The surface this binder covers on its target, a DUF3757 domain-containing protein from Legionella, is a patch of beta strands bordered by loops. The strands present methionine, leucine, tyrosine and tryptophan side chains among several glutamines, while the loops are largely polar or charged. The binder is a helical minibinder of 93 residues. All the structures and binding effects described here are computed, and none has been measured.

Target sequence: MNKKLSFLLLALICLSLSLYGYKPSRDYLSSLLRSVPKQLSFCPPTNLVVANQDNPQSFEIKGVHWAIDYHGWQAPEKIGFMQVLNQDNKLVCYYQWPNPKKKGTNLWMTVKLSPTVNTKIIPYGSYWSKNNQLCSAGIDACAYEIRQQ

Starting binder sequence: SEEERAKLKDALFRIVPVAVEAKSEDHLKEVKEQLEKRVPSKKLRKKFLEKYKELKAEAEEEKGDEEGKRAIANYFFNDGLDDVIDEVEEEEQ

Predicted structure:
């Protein structure tokens, strides 16, 4: 029994040393780098959404096809990225701007991606929610990979 | 205050799309997490969910799924967030 207790204490000491970020962070970073996709994808930049709003069928960025949802509003020249929702293997990027007719409210527009049956959307990075369903940190922070299955 | 109201509206505004798209229990988990993270008032979170449920029931009677989602979001973005905040403020007076 004392031998097992001593082993547990040694394991705890080794674990504590690892918490100072020497070995586990290096090994953790190596694991992350092995899984880093070679090409990350993002929601469309705001200027491209505005430029394509009258052609809602689709537009392409780096081989990714997006469809614009029509809402009956014209987006102004400047819009803001709001957030991206990832649910049921679909991405919906939300863009917003102030409502010119009612102070303190916004209008919005969405751009949607549904990958093919043989592909899957994988959120990448630490800015996504715990369930990997939502990212609001900005277009450049809300990265994802489109992975072939 | 006006600043506090603007912050509450922004917080709720960001939750509206997540709530509107939620269909499964896993999706509703994200809605709850975002409400708890961004909206400290338990009363306000409850009132928002009550109003959302009312609107969803009405939309399901009159409209298709995507049109209903759009109508709910439009209401919140124009009137509903102010209504929810006003009701909570009245109850706290």
């Amino acid at each position: 029994m004392n031998k097992k207790l001593s082993f547990l204490l040694l394991a705890l000491i080794c674990l504590s040393l690892s918490l100072y970020g020497y070995k586990p962070s290096r090994d953790y970073l190596s694991s992350l780098l092995r899984s880093v996709p070679k090409q990350l994808s993002f929601c469309p930049p705001t200027n491209l959404v505005v430029a394509n709003q009258d052609n809602p069928q689709s537009f392409e960025i780096k081989g990714v096809h997006w469809a614009i949802d029509y809402h009956g509003w014209q987006a102004p020249e400047k819009i803001g990225f709001m957030q991206v929702l990832n649910q049921d293997n679909k991405l919906v990027c939300y863009y917003q701007w102030p409502n010119p007719k009612k102070k303190g409210t916004n209008l919005w527009m969405t751009v949607k991606l549904s990958p093919t049956v043989n592909t899957k959307i994988i959120p990448y990075g630490s800015y996504w929610s715990k369930n990997n369903q939502l990212c609001s940190a900005g277009i450049d922070a809300c990265a994802y990979e489109i992975r072939q299955q | 205050s006006e600043e506090e109201r603007a912050k509450l509206k922004d917080a709720l505004f960001r939750i509206v799309p997540v709530a509107v798209e939620a269909k499964s229990e896993d999706h509703l988990k994200e809605v709850k997490e975002q409400l708890e993270k961004r909206v400290p008032s338990k009363k306000l979170r409850k009132k928002f969910l009550e109003k959302y449920k009312e609107l969803k029931a009405e939309a399901e009677e009159e409209k298709g799924d995507e049109e209903g989602k759009r109508a709910i979001a439009n209401y919140f973005f124009n009137d509903g967030l102010d209504d929810v905040i006003d009701e909570v403020e009245e109850e706290e007076q």

In the starting model, binder helix 1 lies across target M82, L85 and Y94. Helix 2 meets the target loop around Q133 and L134, and helix 4 reaches target W108 and K102. Each design makes one mutation in the best binder so far, called the incumbent, and is compared with it.

The first design mutates F to S at position 77, in helix 4, where the phenylalanine rests against target W108. This variant is predicted to bind the target better, and it becomes the incumbent. The serine touches target W73, hydrogen bonds through its backbone to target N99 and T105, and bonds to the backbone of target N106. Binder F13, V16 and P17 now reach target W108, although hydrogen bonds to target D88 and K102 are lost. Removing the bulky ring plausibly lets helix 1 settle onto the tryptophan.

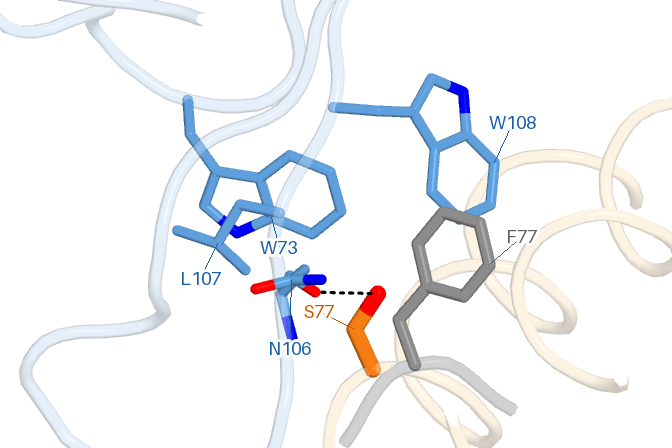
F to S at position 77, with the old side chain in gray, the new one in orange and target W73, N106, L107 and W108 in blue. The close-ups each come from a single predicted structure, whose polar contacts are dashed; a bond that most other predictions lack is treated as absent in the text.

With S77 in place, the next mutation is P to L at position 17, in helix 1, where the proline contacts target M82, Y94 and W108. The prediction is that this strongly favors complex formation, so the incumbent now carries both S77 and L17. The leucine keeps those partners and adds a hydrogen bond from its backbone to target Y94. Binder D10 gains a hydrogen bond to target Q96 and binder R14 packs against target Q83, while binder F13 and V16 give up some contacts. Leucine probably fills this hydrophobic patch better, and it restores the backbone NH that proline lacks, which may steady the helix.

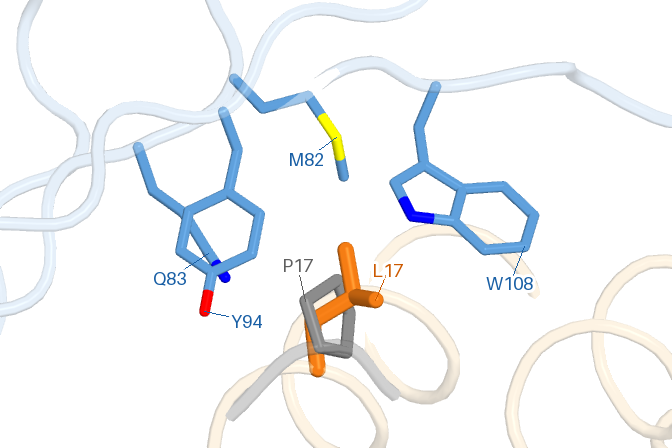
P to L at position 17, beside target M82, Q83, Y94 and W108.

In helix 4, R to H at position 70 replaces an arginine that hydrogen bonds to target H71. The binder bearing this mutation falls far short of the incumbent in the predictions. The histidine lies against target D69 and H71 and bonds to the backbone of target Y70. Salt bridges appear elsewhere, but binder K69 comes close to the like-charged target K112, and binder D26 loses its hydrogen bonds to target Q133. The shorter side chain may shift the binder, so that local gains are paid for across the interface.

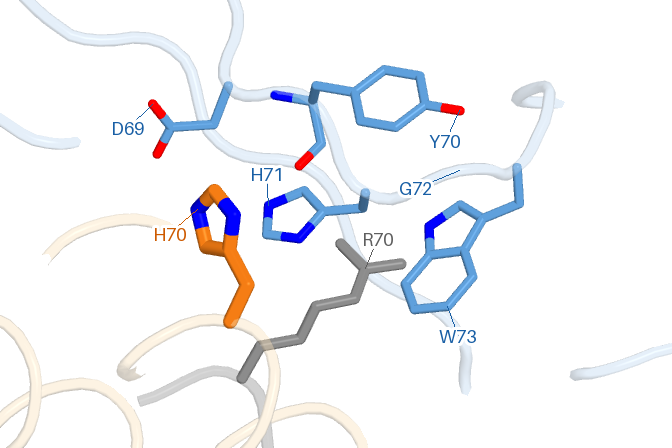
R to H at position 70, with target D69, Y70, H71 and W73.

Another design mutates S to K at position 77, where the incumbent's serine now sits against target W108. With lysine here, the binder is expected to hold the target much more loosely, and S77 stays. The model cannot place this variant on the target reliably. Since serine also did better than phenylalanine, the likely reading is that this spot has little room for a large side chain.

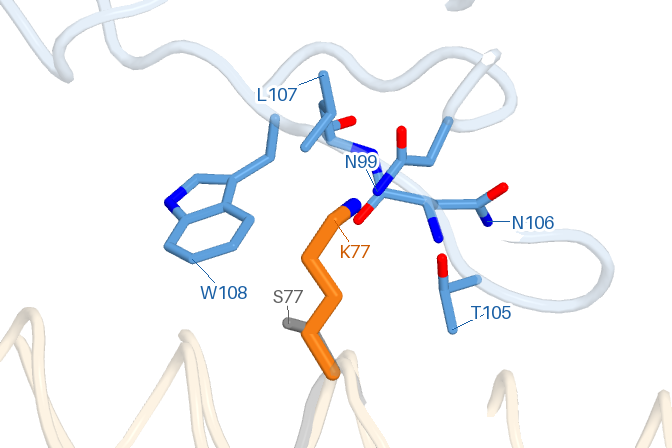
S to K at position 77, laid onto the incumbent's pose near target N99, T105, N106 and W108.

In helix 2, E to Q at position 30 alters a glutamate that hydrogen bonds to target S129 and N131 and packs against target N131, Q133 and L134. The computed result is a large setback, with no dependable bound arrangement. Glutamine has nearly the same shape as glutamate, but it is neutral and trades an accepting oxygen for a donating NH2. This suggests that the carboxylate itself matters to the target loop.

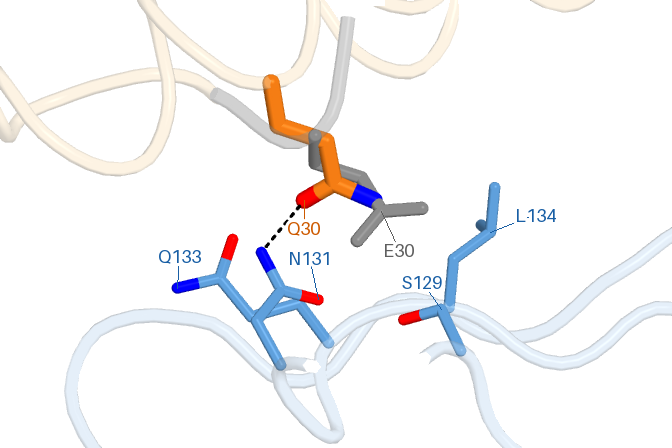
E to Q at position 30, beside target S129, N131, Q133 and L134.

E to A at position 30 trims the same loop-contacting glutamate to a methyl group. This is predicted to strongly disfavor complex formation, and no convincing complex emerges. Alanine suits a helix well, but it presumably offers neither the reach nor the side-chain hydrogen bonds that engage the loop.

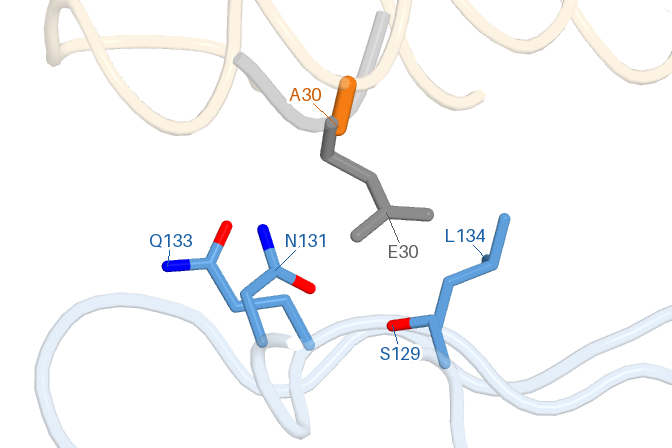
E to A at position 30, with target S129, N131, Q133 and L134.

D to R at position 79, in helix 4, reverses the charge of an aspartate that forms a salt bridge with target K102. In the model, this binder substantially underperforms the incumbent. The arginine finds no lasting contact with the target. The probable cost is the lost salt bridge, perhaps compounded by placing a positive charge near the lysine.

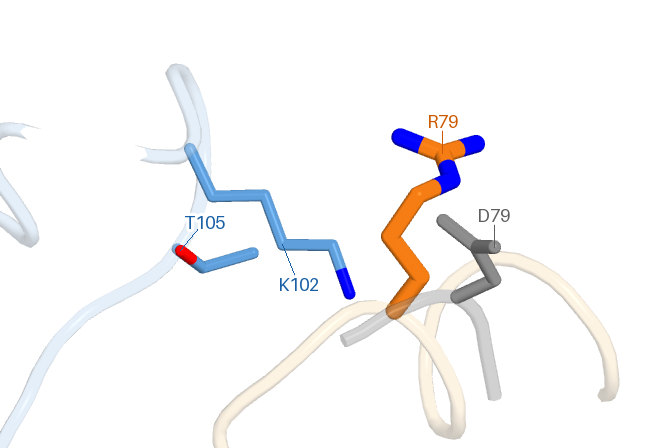
D to R at position 79, near target K102 and T105.

Back in helix 1, F to L at position 13 changes a ring that lies against target M82 and W108. This variant is predicted to bind far more weakly than the incumbent, and its placement on the target is uncertain. Leucine is still hydrophobic, so the difference may lie in the size and flat face of phenylalanine, which pairs well with methionine and tryptophan.

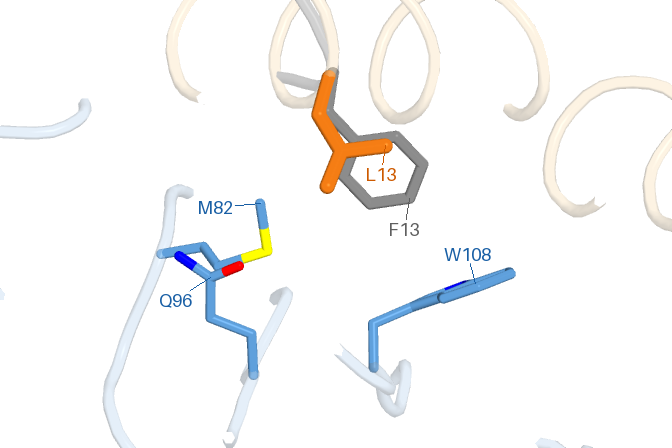
F to L at position 13, overlaid on the incumbent's pose with target M82, Q96 and W108.

One residue along comes R to L at position 14. The arginine packs against target M82 and Q83, hydrogen bonds to the backbone of the former, and bonds through its own backbone to the latter. The prediction amounts to a major step backward, with no well-defined docking. A leucine side chain cannot donate a hydrogen bond, so the binder likely loses an anchor to the target's backbone.

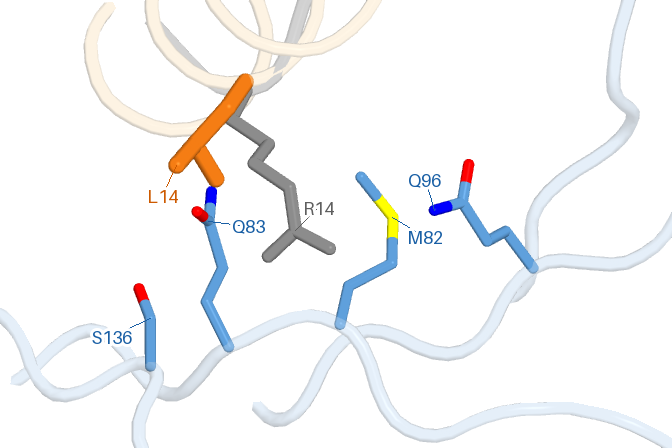
R to L at position 14, laid onto the incumbent's pose beside target M82, Q83, Q96 and S136.

Earlier in the same helix, K to M at position 9 replaces a lysine that only grazes target G104. The mutation is expected to leave complex formation essentially unaffected, and it is not carried forward. Methionine brushes the same glycine just as lightly. The position appears to sit at the rim of the interface, where its charge contributes little.

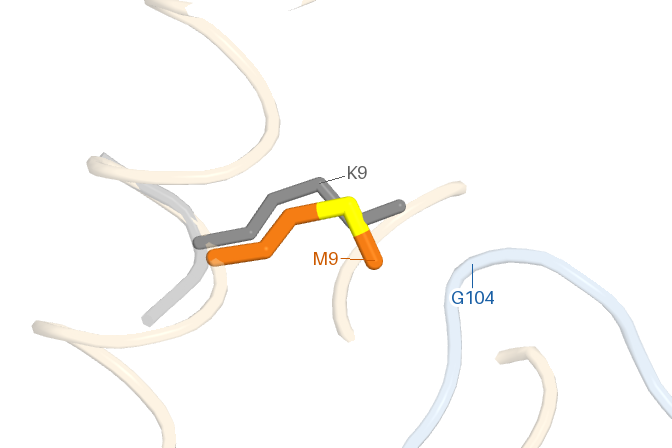
K to M at position 9, near target G104.

F to A at position 13 removes the ring that meets target M82 and W108 altogether. The alanine design does far worse than the incumbent in the calculations, which settle on no trustworthy binding mode. Together with the leucine result, this points to a need for a large, probably aromatic, side chain here.

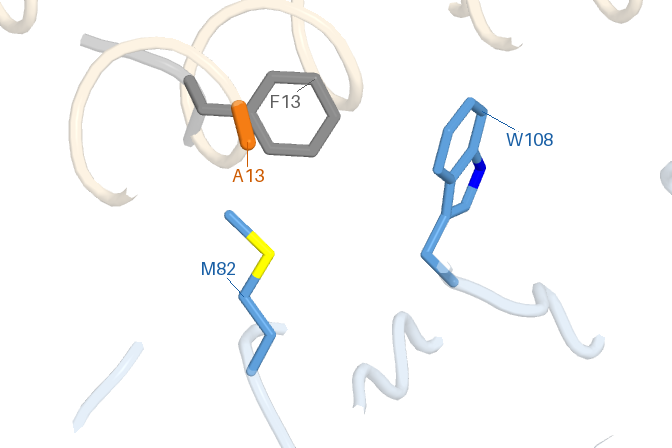
F to A at position 13, with target M82 and W108.

Farther along helix 1, E to L at position 21 changes a glutamate that leans on target L85. The modelled binding is much looser than the incumbent's, and there is no reliable structure of the complex to inspect. Pairing leucine with leucine sounds reasonable, and the original contact does not explain the loss. The glutamate's charge or unbranched stem may matter.

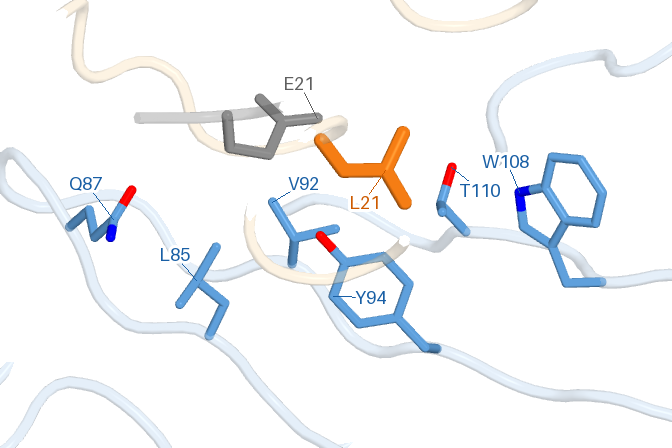
E to L at position 21, overlaid on the incumbent's pose near target L85, Q87, Y94 and W108.

V to L at position 18 lengthens a helix 1 side chain that nestles against target L85 and L134. The predicted outcome is a severe setback. The leucine keeps target L134 but trades target L85 for Q83. Binder E21 and H27 gain hydrogen bonds to target Q87, and binder H27 reaches target Q133, while binder D26 and E30 lose their contacts with that glutamine. The extra carbon seems to disturb how helix 2 sits on the loop.

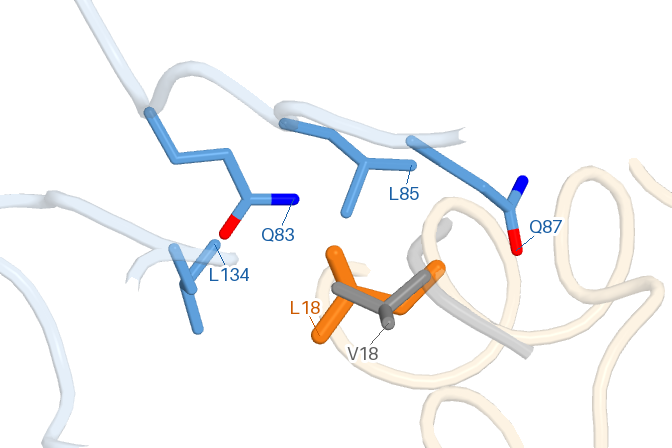
V to L at position 18, among target Q83, L85, Q87 and L134.

R to I at position 14 puts a beta-branched residue in place of the arginine that engages target M82 and Q83. By prediction, this works heavily against complex formation, and the binder finds no clear seat. Isoleucine fares as leucine did, supporting the inference that hydrophobic bulk cannot replace arginine's reach and hydrogen bonding.

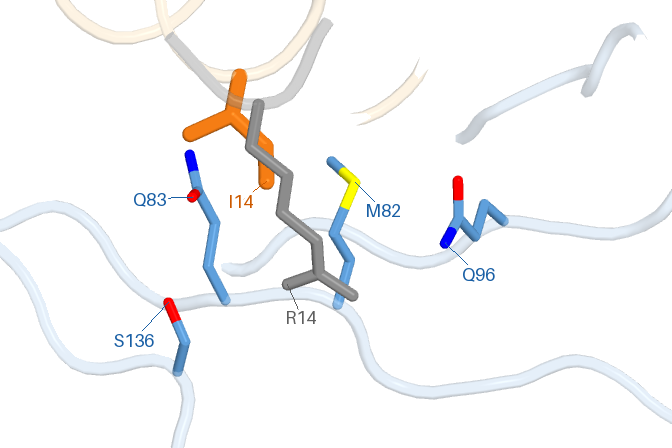
R to I at position 14, with target M82, Q83, Q96 and S136.

In helix 2, R to K at position 38 exchanges an arginine that makes only glancing contact with target S136. The lysine design performs about like the incumbent in the model, so the arginine stays. Lysine skims the same serine, and as another long, positive side chain it probably changes little.

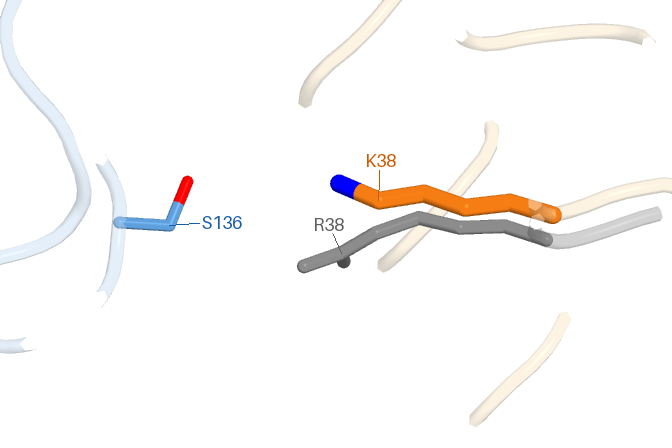
R to K at position 38, near target S136.

L to V at position 17 shortens the helix 1 leucine that packs against target M82, Y94 and W108 and bonds through its backbone to that tyrosine. This binder is computed to grip the target far less tightly, with no credible bound orientation. Valine also has a backbone NH, so the earlier gain is unlikely to come from removing proline alone. Leucine's reach, and perhaps its greater preference for helices, seems to count.

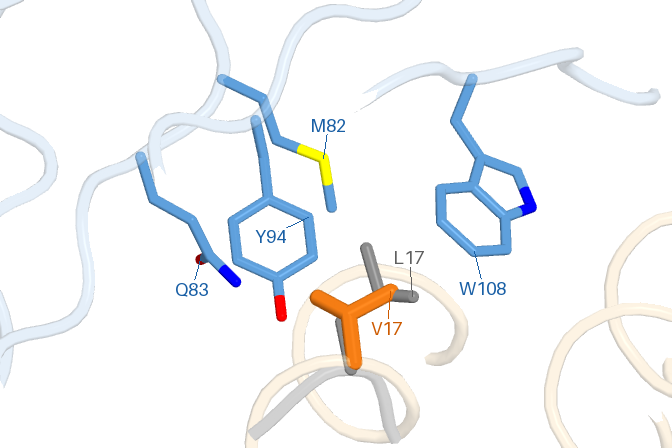
L to V at position 17, beside target M82, Q83, Y94 and W108.

E to K at position 30 reverses the charge of the glutamate bonded to target S129 and N131. In sum, the predicted loss is large, and the geometry of the complex is unresolved. Lysine is long, but its charged tip cannot accept hydrogen bonds. Glutamine, alanine and lysine all lack the carboxylate, which is the simplest explanation for their shared outcome.

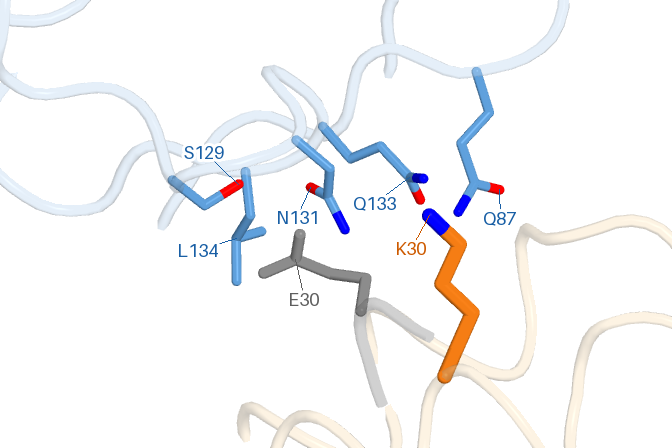
E to K at position 30, laid onto the incumbent's pose with target Q87, S129, N131, Q133 and L134.

R to F at position 38 places an aromatic ring where the helix 2 arginine just reaches target S136. This is expected to make complex formation much less favorable. The phenylalanine holds no consistent contact with the target, although binder E66 gains a salt bridge with target K112. These contacts do not account for the drop. Given that lysine is tolerated, the position may need a flexible, positive or simply polar residue.

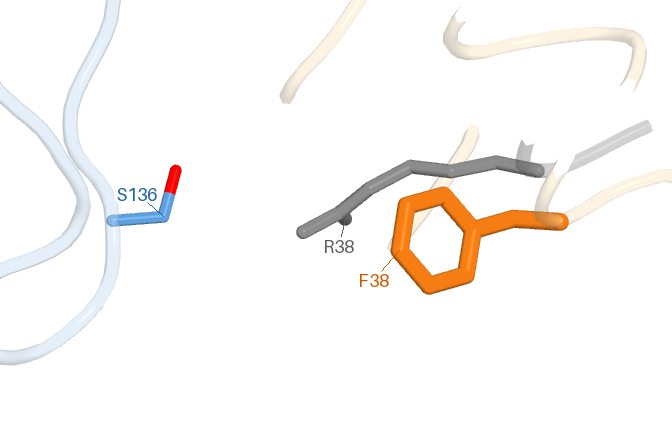
R to F at position 38, near target S136.

The best design overall carries F to S at position 77 and P to L at position 17. It is predicted to bind far better than the starting binder, and its interface is modelled with confidence.

Final binder sequence: SEEERAKLKDALFRIVLVAVEAKSEDHLKEVKEQLEKRVPSKKLRKKFLEKYKELKAEAEEEKGDEEGKRAIANYFSNDGLDDVIDEVEEEEQ

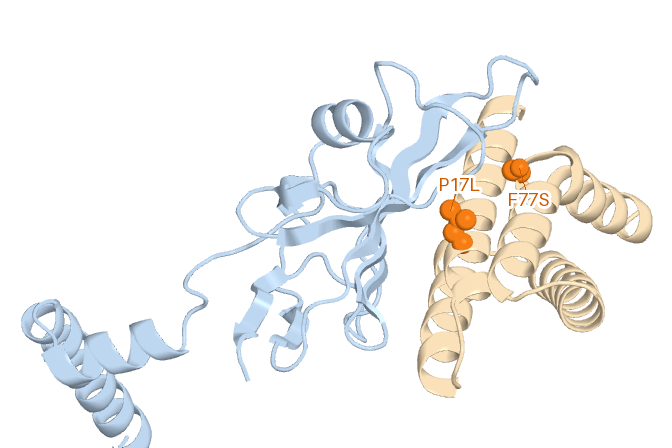
The whole final complex, with the target in pale blue, the binder in pale orange and the mutated binder side chains, L17 and S77, as orange spheres.

The predictions favor a binder whose helix 1 closely fits the hydrophobic patch of target M82, Y94 and W108, with phenylalanine at position 13 and leucine at position 17. On the same helix, they favor arginine at 14 for the backbone of target M82, a compact valine at 18 against target L85 and L134, and glutamate at 21. In helix 2, they call for glutamate at 30 to hydrogen bond with target S129 and N131. Helix 4 does best with a small serine at 77 beside target W108, arginine at 70 for target H71, and aspartate at 79 opposite target K102. Binder D10, D26, H27, Q34 and A73 also contact the target, but their preferences are untested.

The predictions argue against bulk at binder positions 77 and 18, smaller side chains at 13 and 17, histidine at 70, loss of the carboxylate at 30 and charge reversal at 79. They also disfavor the hydrophobic replacements tried at 14, 21 and 38. The rim accepts methionine at 9 and lysine at 38 without gain. Overall, they favor hydrophobic side chains of closely matched size at the center, with the polar contacts around them kept intact.